The target was a DUF3331 domain-containing protein from Burkholderiaceae, possibly just one domain of it, and the binder was a nanobody. The site spanned strands, loops and a helical stretch, mixing hydrophobic and charged side chains.

Target sequence: MQTLAPAANGMRITILESSGDRLLVRWVESGKCHFGEQRWRLGIASRSGTCALSGQYIRRGQMVYRPAERPRPPNHTAMIAPEALAQRL

Starting nanobody, numbered sequentially rather than by an antibody scheme: QVQLVESGGGLVQPGGSLRLSCVDSRSSSSSVIRNWYRQAPGKERELVAALLARGRTLYADSVKGRFTISRDNAKNTVYLQMRDLKPEDTAVYYCNLLDLQNPPYTPWGQGTQVTVSS

A model of the two together, with the target as the first chain:
Amino acid sequence: MQTLAPAANGMRITILESSGDRLLVRWVESGKCHFGEQRWRLGIASRSGTCALSGQYIRRGQMVYRPAERPRPPNHTAMIAPEALAQRL
Amino acid sequence: QVQLVESGGGLVQPGGSLRLSCVDSRSSSSSVIRNWYRQAPGKERELVAALLARGRTLYADSVKGRFTISRDNAKNTVYLQMRDLKPEDTAVYYCNLLDLQNPPYTPWGQGTQVTVSS
């Protein structure tokens, strides 16, 4: 099944709902994990990385959405930049 | 376009306090996140504090417990209350908006200088 962004690595991400500091995210990562509805919240990046939606660089200390589910999910290090939501919505 | 005007900076001794203000003339949207950033000479601009749409706050680790972000809705003004100031807090401070319903374009103003020096 094909995602909105071409996922050469078998990844599909859908933003189901966006409400202020919260996202509801559908996350399909072939061979790793699948979340039909995963809660994400705004926080501060604890390390550098890349935005899962746009691929843009994320610096440590930057404001980002991160998974907020407990217990810690397999994709707990994933980040989405708030700027990327404006481009997707 | 949103125009943001920062004020309240100055010279203060270590351990002192300042309150920064920012007038936000286009502030009716519940999707707007209000931020304070700072930039020291030779360093990148960094997030200091954010006030989220539902009142939740975020703080950089370096300022937690010392800085408080707040807003007076009647005055359309965002504040950054800074206490126990340290020399490493010396920077130009900027307020900024992130509107999730519009492309995130946040023009930077001139900022307000905070200098912490003995």
């Amino acid at each position: 099944m094909q995602t909105l962004a071409p996922a050469a690595n078998g990844m599909r991400i859908t933003i189901l709902e966006s409400s202020g500091d919260r996202l509801l995210v559908r996350w399909v990562e072939s061979g790793k994990c699948h979340f039909g509805e995963q809660r994400w919240r705004l926080g501060i990046a604890s390390r550098s990385g890349t935005c899962a939606l746009s691929g843009q660089y994320i610096r440590r200390g930057q404001m980002v959405y991160r998974p907020a589910e407990r217990p810690r999910p397999p994709n707990h290090t994933a980040m989405i930049a708030p700027e990327a939501l404006a481009q997707r919505l | 376009q949103v125009q943001l005007v920062e004020s309240g900076g100055g010279l203060v001794q270590p351990g002192g306090s300042l309150r920064l203000s920012c007038v936000d003339s286009r502030s009716s949207s519940s999707s707007v996140i209000r931020n304070w950033y700072r930039q020291a000479p030779g360093k990148e601009r960094e997030l200091v504090a954010a006030l989220l749409a539902r009142g939740r706050t975020l703080y950089a680790d370096s300022v937690k417990g010392r800085f408080t972000i707040s807003r007076d809705n009647a005055k359309n003004t965002v504040y950054l209350q800074m206490r126990d100031l340290k020399p490493e807090d010396t920077a130009v401070y900027y307020c900024n908006l992130l509107d999730l319903q519009n492309p995130p374009y946040t023009p930077w103003g001139q900022g307000t200088q905070v200098t912490v020096s003995s």

The target's strands offered L42, I44 and M63, its loops G20, D21 and R59, and its helical part P82, L85 and A86. All structures and binding effects described here came from computational prediction, not laboratory experiments.

## Design 1

Changing I to L at position 33, L to F at 58, L to R at 100 and P to E at 104 was predicted to impair binding severely. The binder could not be placed reliably, leaving the cause unclear. Originally, its I33 and L58 had met target M63, and its L100 had met target G20.

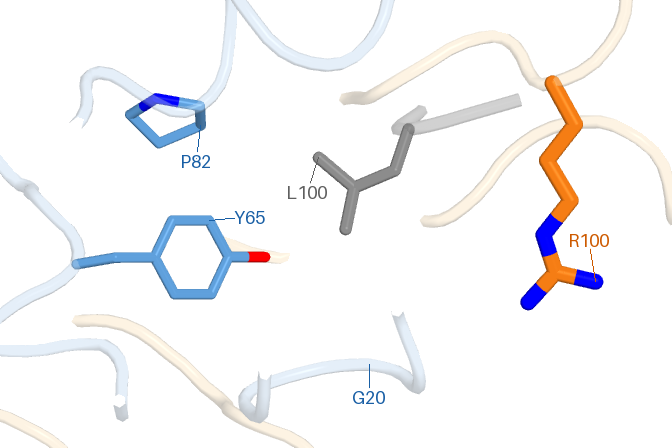
L to R at 100 overlaid on the earlier pose near target G20, Y65 and P82, with the old side chain gray, the new orange and target residues blue. Only one of the repeated predictions is pictured each time, with dashes for its possible hydrogen bonds; a bond that most other predictions lack is treated as absent in the text.

## Design 2

With V to I at position 32 and R to G at 54, the ranking hardly moved. Position 32 had no stable contact either way. In CDR2, glycine gave up a salt bridge to target D21 but also removed a positive charge beside target R22, so the effects may have cancelled.

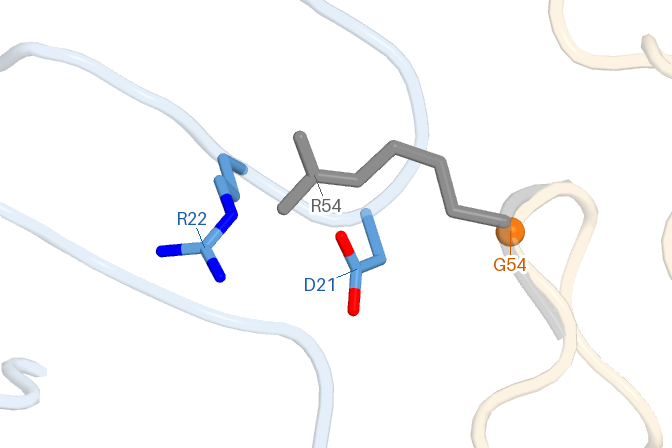
R to G at 54, with target D21 and R22.

## Design 3

Substituting A to T at position 53, R to L at 56, Y to V at 59 and L to D at 100 ranked far worse. No dependable pose emerged. Leucine could not reproduce binder R56's salt bridge to target D21, one of several possible causes.

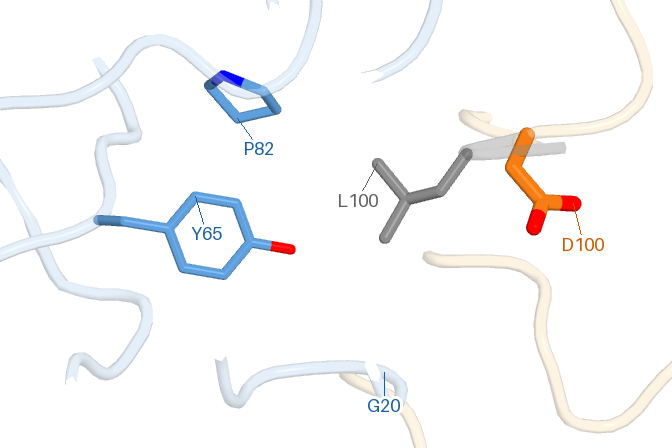
L to D at 100 overlaid on the earlier pose, near target G20, Y65 and P82.

## Design 4

The pair L to V at position 52 and P to Y at 103 was predicted to improve binding, making this the best design so far. The smaller valine stayed against target D21 but left L42. In CDR3, proline had grazed target A86, while tyrosine found no stable partner. These contacts did not explain the gain.

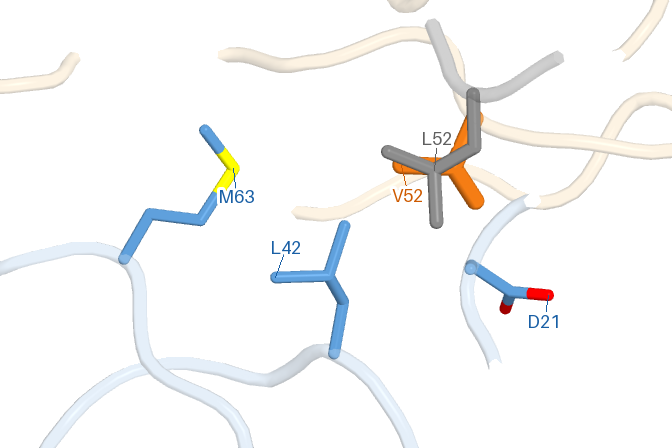
L to V at 52, with target D21, L42 and M63.

## Design 5

Changing A to V at position 53 and L to Y at 98 ranked worse. Valine pressed more closely on target D21, and tyrosine retained leucine's contact with target P82. However, binder I33 lost target L42, so the added bulk may have disturbed nearby packing.

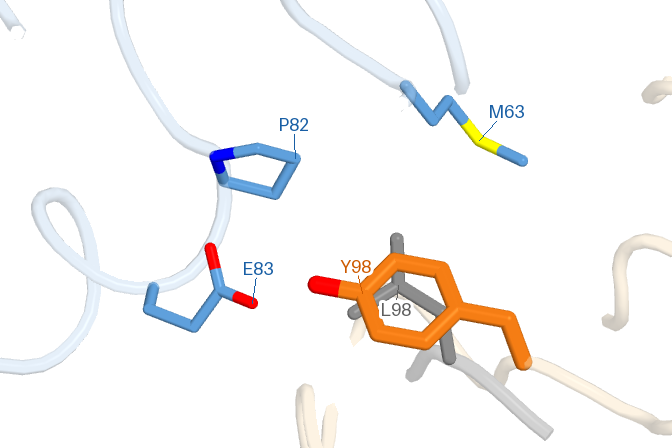
L to Y at 98, with target M63, P82 and E83.

## Design 6

Together, I to L at position 33, A to L at 50, L to Y at 100 and Y to L at 105 were predicted to impair binding greatly. The complex was too uncertain to interpret. Alanine 50 had only skimmed target M63, and leucine may have been too large there.

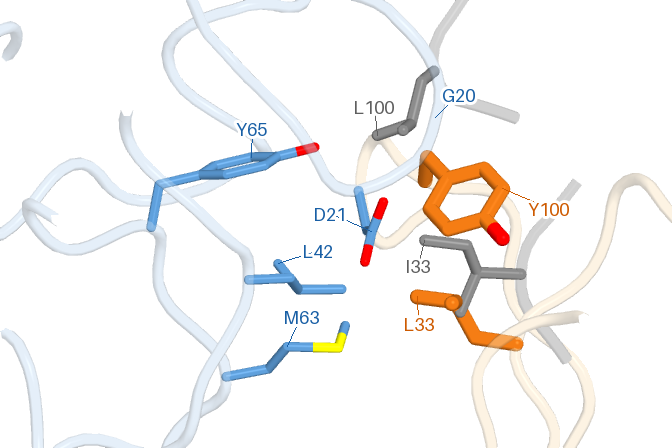
L to Y at 100 and I to L at 33, with target G20, D21, L42, M63 and Y65.

## Design 7

The substitutions L to I at position 58 and Y to F at 105 ranked worse. Isoleucine kept target L42 and I44 but lost G43 and M63, while phenylalanine lost tyrosine's light contact with target M63 and E83. Isoleucine branches closer to the backbone than leucine, which may have suited these strands less well.

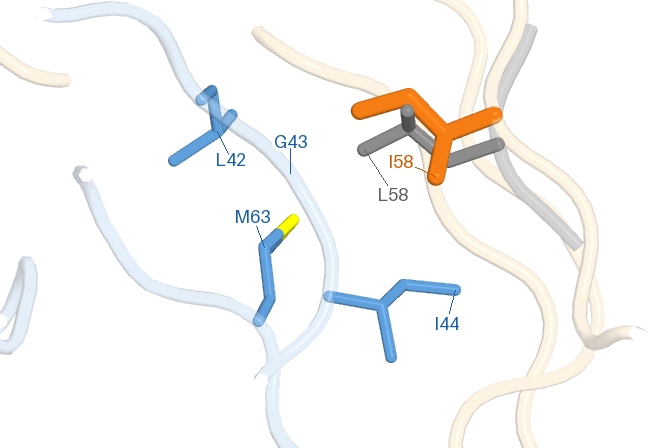
L to I at 58, with target L42, G43, I44 and M63.

## Design 8

Predicted binding was impaired by L to H at position 98 with Y to V at 105. The more polar histidine left target P82 and only brushed M63, and valine lost tyrosine's faint contacts. Binder Y103 reached target E83, apparently without compensating.

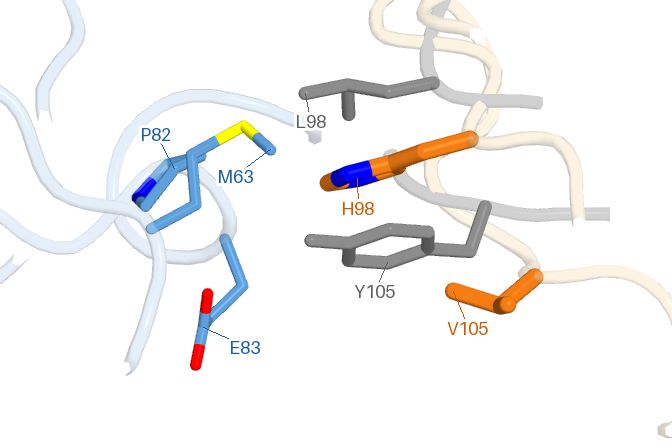
L to H at 98 and Y to V at 105, with target M63, P82 and E83.

## Design 9

Combining S to D at position 30, R to D at 54, R to H at 56 and L to W at 100 left predicted binding about unchanged. The pose shifted. Histidine touched target D21 without arginine's salt bridge, and aspartate 54 sat near that same negative charge. Tryptophan traded target G20 for S18 and L85, while binder Y37 and L47 gained hydrogen bonds to the target backbone, perhaps offsetting the losses.

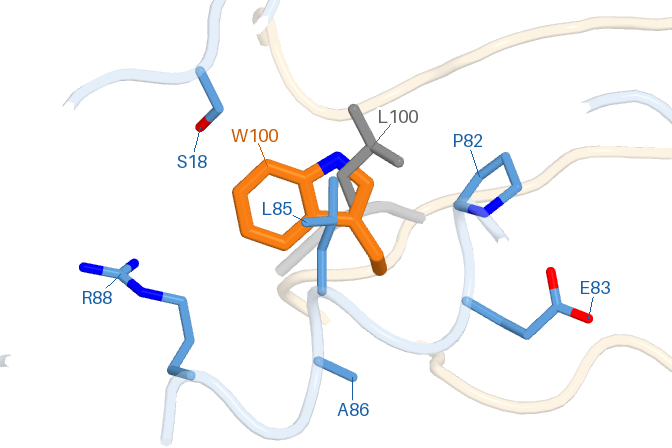
L to W at 100 near target S18 and L85, with the old binder overlaid on the new pose.

## Design 10

A design with N to V at position 35, L to K at 98, L to I at 100 and Y to F at 103 ranked worse. Lysine left target P82 for M63, placing a charge by a nonpolar side chain, a plausible cost. Isoleucine moved from target G20 to Y65, and the other new residues made only light contact.

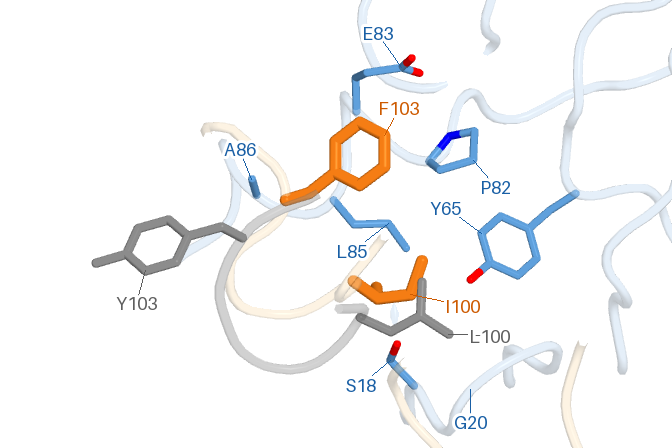
L to I at 100 and Y to F at 103, with target G20, Y65 and A86.

## Design 11

Changing A to R at position 53, Y to F at 59, L to E at 98 and N to L at 102 ranked far worse. The model found no trustworthy arrangement. Arginine might have crowded target G20 and D21, and glutamate was an unlikely substitute for leucine against target P82.

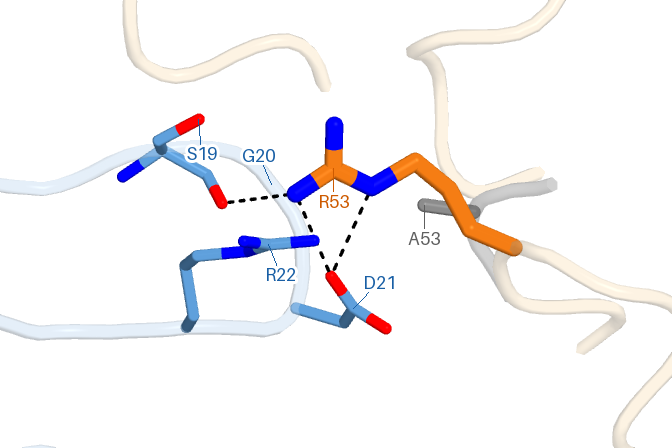
A to R at 53, with target G20, D21 and R22.

## Design 12

With S to T at position 30, L to I at 58, N to Y at 102 and Y to N at 105, binding was predicted to be greatly impaired. Isoleucine again lost target G43 and M63, and positions 30 and 105 lost their light contacts. Tyrosine 102 merely grazed target A86. As in design 7, thinner coverage of M63 may have mattered.

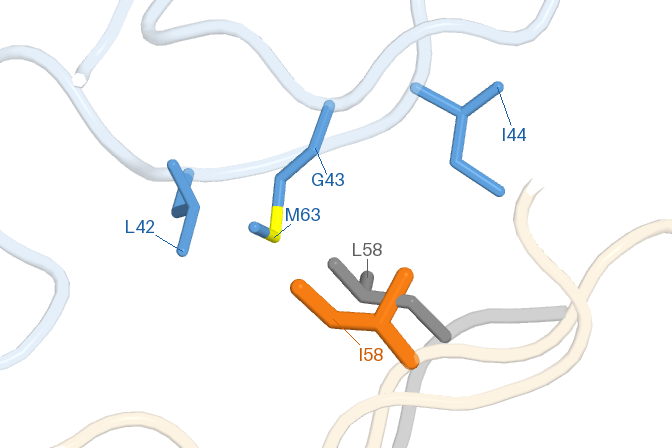
L to I at 58, with target L42, G43, I44 and M63.

## Design 13

Substituting Y to R at position 59 and P to E at 104 ranked far better, and this became the best design so far. Arginine brushed target I44 as tyrosine had, and glutamate lost proline's contact with target A86. The notable change was next door, where binder Y103 now lay against target Y65 and P82. Removing the rigid proline may have let CDR3 settle, although neither substitution was tested alone.

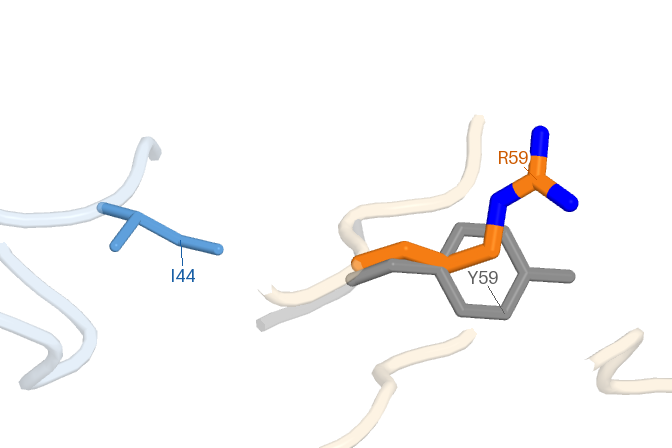
Y to R at 59, with target I44.

## Design 14

The combination of I to V at position 33, A to K at 53, R to H at 56 and L to W at 58 ranked far worse. Lysine formed a salt bridge with target D21 but sat near the positive R22 and R41, and histidine lost arginine's contacts. Valine left target L42, while tryptophan kept I44 and reached G61 but left L42, G43 and M63. Much of the hydrophobic packing had come apart.

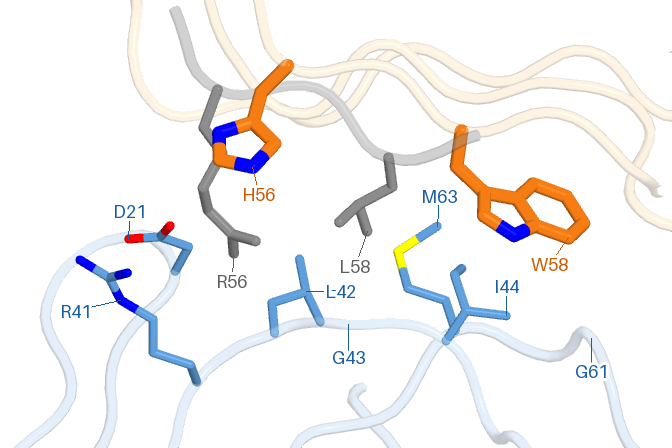
L to W at 58 and R to H at 56, with target D21, L42, I44 and M63.

## Design 15

Changing R to D at position 56 and Y to V at 103 was predicted to impair binding heavily. Aspartate paired with target R41 but gave up the D21 salt bridge and the hydrogen bond to L42's backbone. Valine kept target P82, L85 and A86 but fell short of Y65. Binder I33, L58 and Y105 also lost target M63, suggesting a wider loosening.

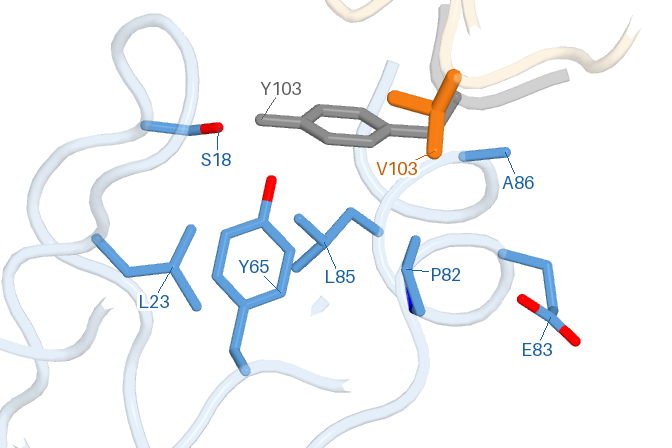
Y to V at 103, with target Y65, P82, L85 and A86.

## Design 16

The substitutions I to F at position 33 and R to Y at 56 ranked far worse. Phenylalanine added contact with target G20, and tyrosine kept the hydrogen bond to target L42 but could not form the D21 salt bridge. The pose shifted, perhaps to fit the rings, pulling binder L58 off target M63 and binder L100 off target G20.

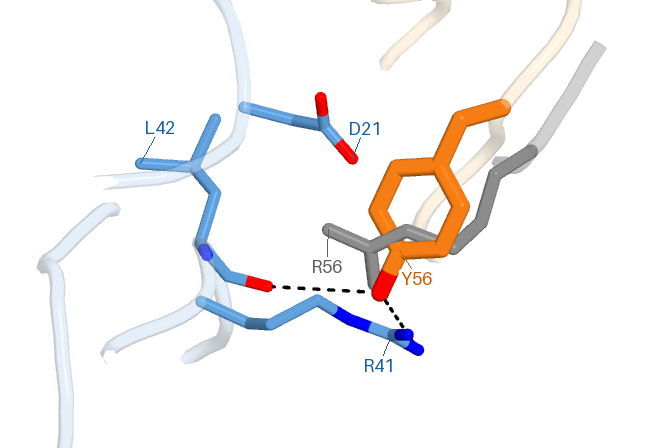
R to Y at 56, with target D21, R41 and L42.

## Design 17

Pairing R to D at position 56 with Y to Q at 103 also ranked far worse. This time aspartate had no stable contact, possibly repelled by target D21. Glutamine retained target L85 and A86 but lost Y65 and P82, which an aromatic ring seemed better able to cover.

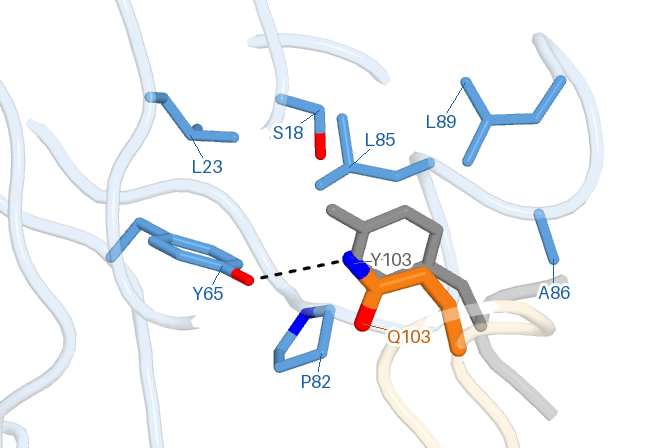
Y to Q at 103, with target Y65, P82, L85 and A86.

## Design 18

Together, S to K at position 29, N to Q at 35, G to N at 55 and N to Y at 102 were predicted to improve binding, giving a new best design so far. In CDR1, the longer glutamine rested against target M63, which asparagine had only skimmed, and binder V52 gained target L42. Positions 29 and 55 stayed without stable contacts, and 102 still grazed target A86. Fuller packing was a plausible explanation, though no single substitution could be credited.

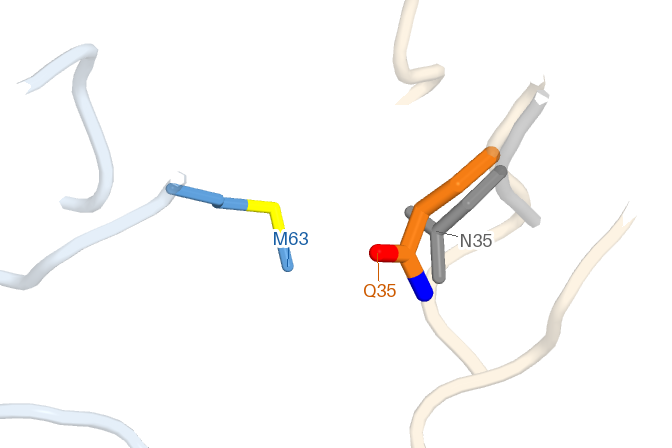
N to Q at 35, with target M63.

## Design 19

Changing R to I at position 56 and Y to F at 102 ranked far worse. Isoleucine lost all of arginine's contacts, and binder V52 slipped from target L42 to D21. Phenylalanine brushed target A86 just as tyrosine had, making position 56 the likelier cause.

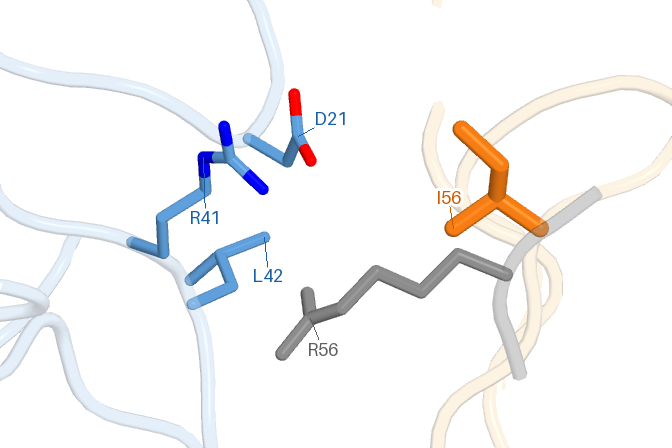
R to I at 56, with target D21, R41 and L42.

## What the predictions favored

Design 18 was the best overall, carrying the substitutions from designs 4, 13 and 18. It ranked far better than the start, with a confidently predicted interface.

Final sequence: QVQLVESGGGLVQPGGSLRLSCVDSRSSKSSVIRQWYRQAPGKERELVAALVARNRTLRADSVKGRFTISRDNAKNTVYLQMRDLKPEDTAVYYCNLLDLQYYEYTPWGQGTQVTVSS

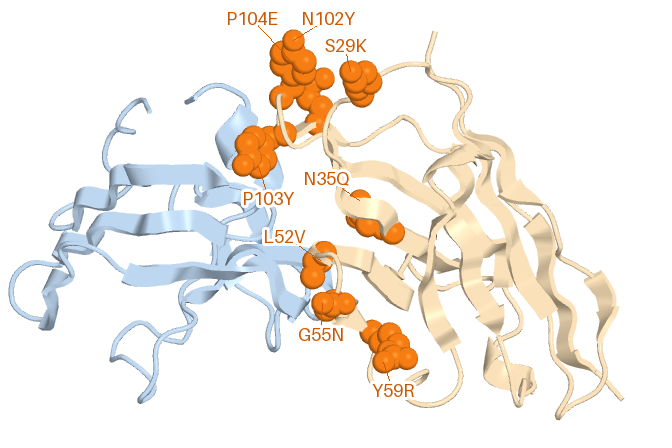
The final complex, with the target pale blue, the binder pale orange and side chains differing from the start as orange spheres.

The predictions favored close, largely hydrophobic coverage of the target's L42, I44 and M63, supplied by binder I33, Q35, L47, V52, L58 and Y105. On the helical side, they favored binder L98 against target P82 and an aromatic Y103 spanning target Y65, P82, L85, A86 and L89, with a non-proline neighbor at 104.

Polar contacts completed the interface. Binder R56 formed a salt bridge with target D21 and a hydrogen bond to L42's backbone, while framework E44 and R45 held target R59. Every design replacing R56 ranked far worse, except one that held level in a shifted pose.

Because substitutions came in groups, the cautions are inferences. The predictions argued against removing arginine 56, reshaping leucine 58, putting polar or bulky residues at 98, shrinking tyrosine 103, or otherwise uncovering the target's M63.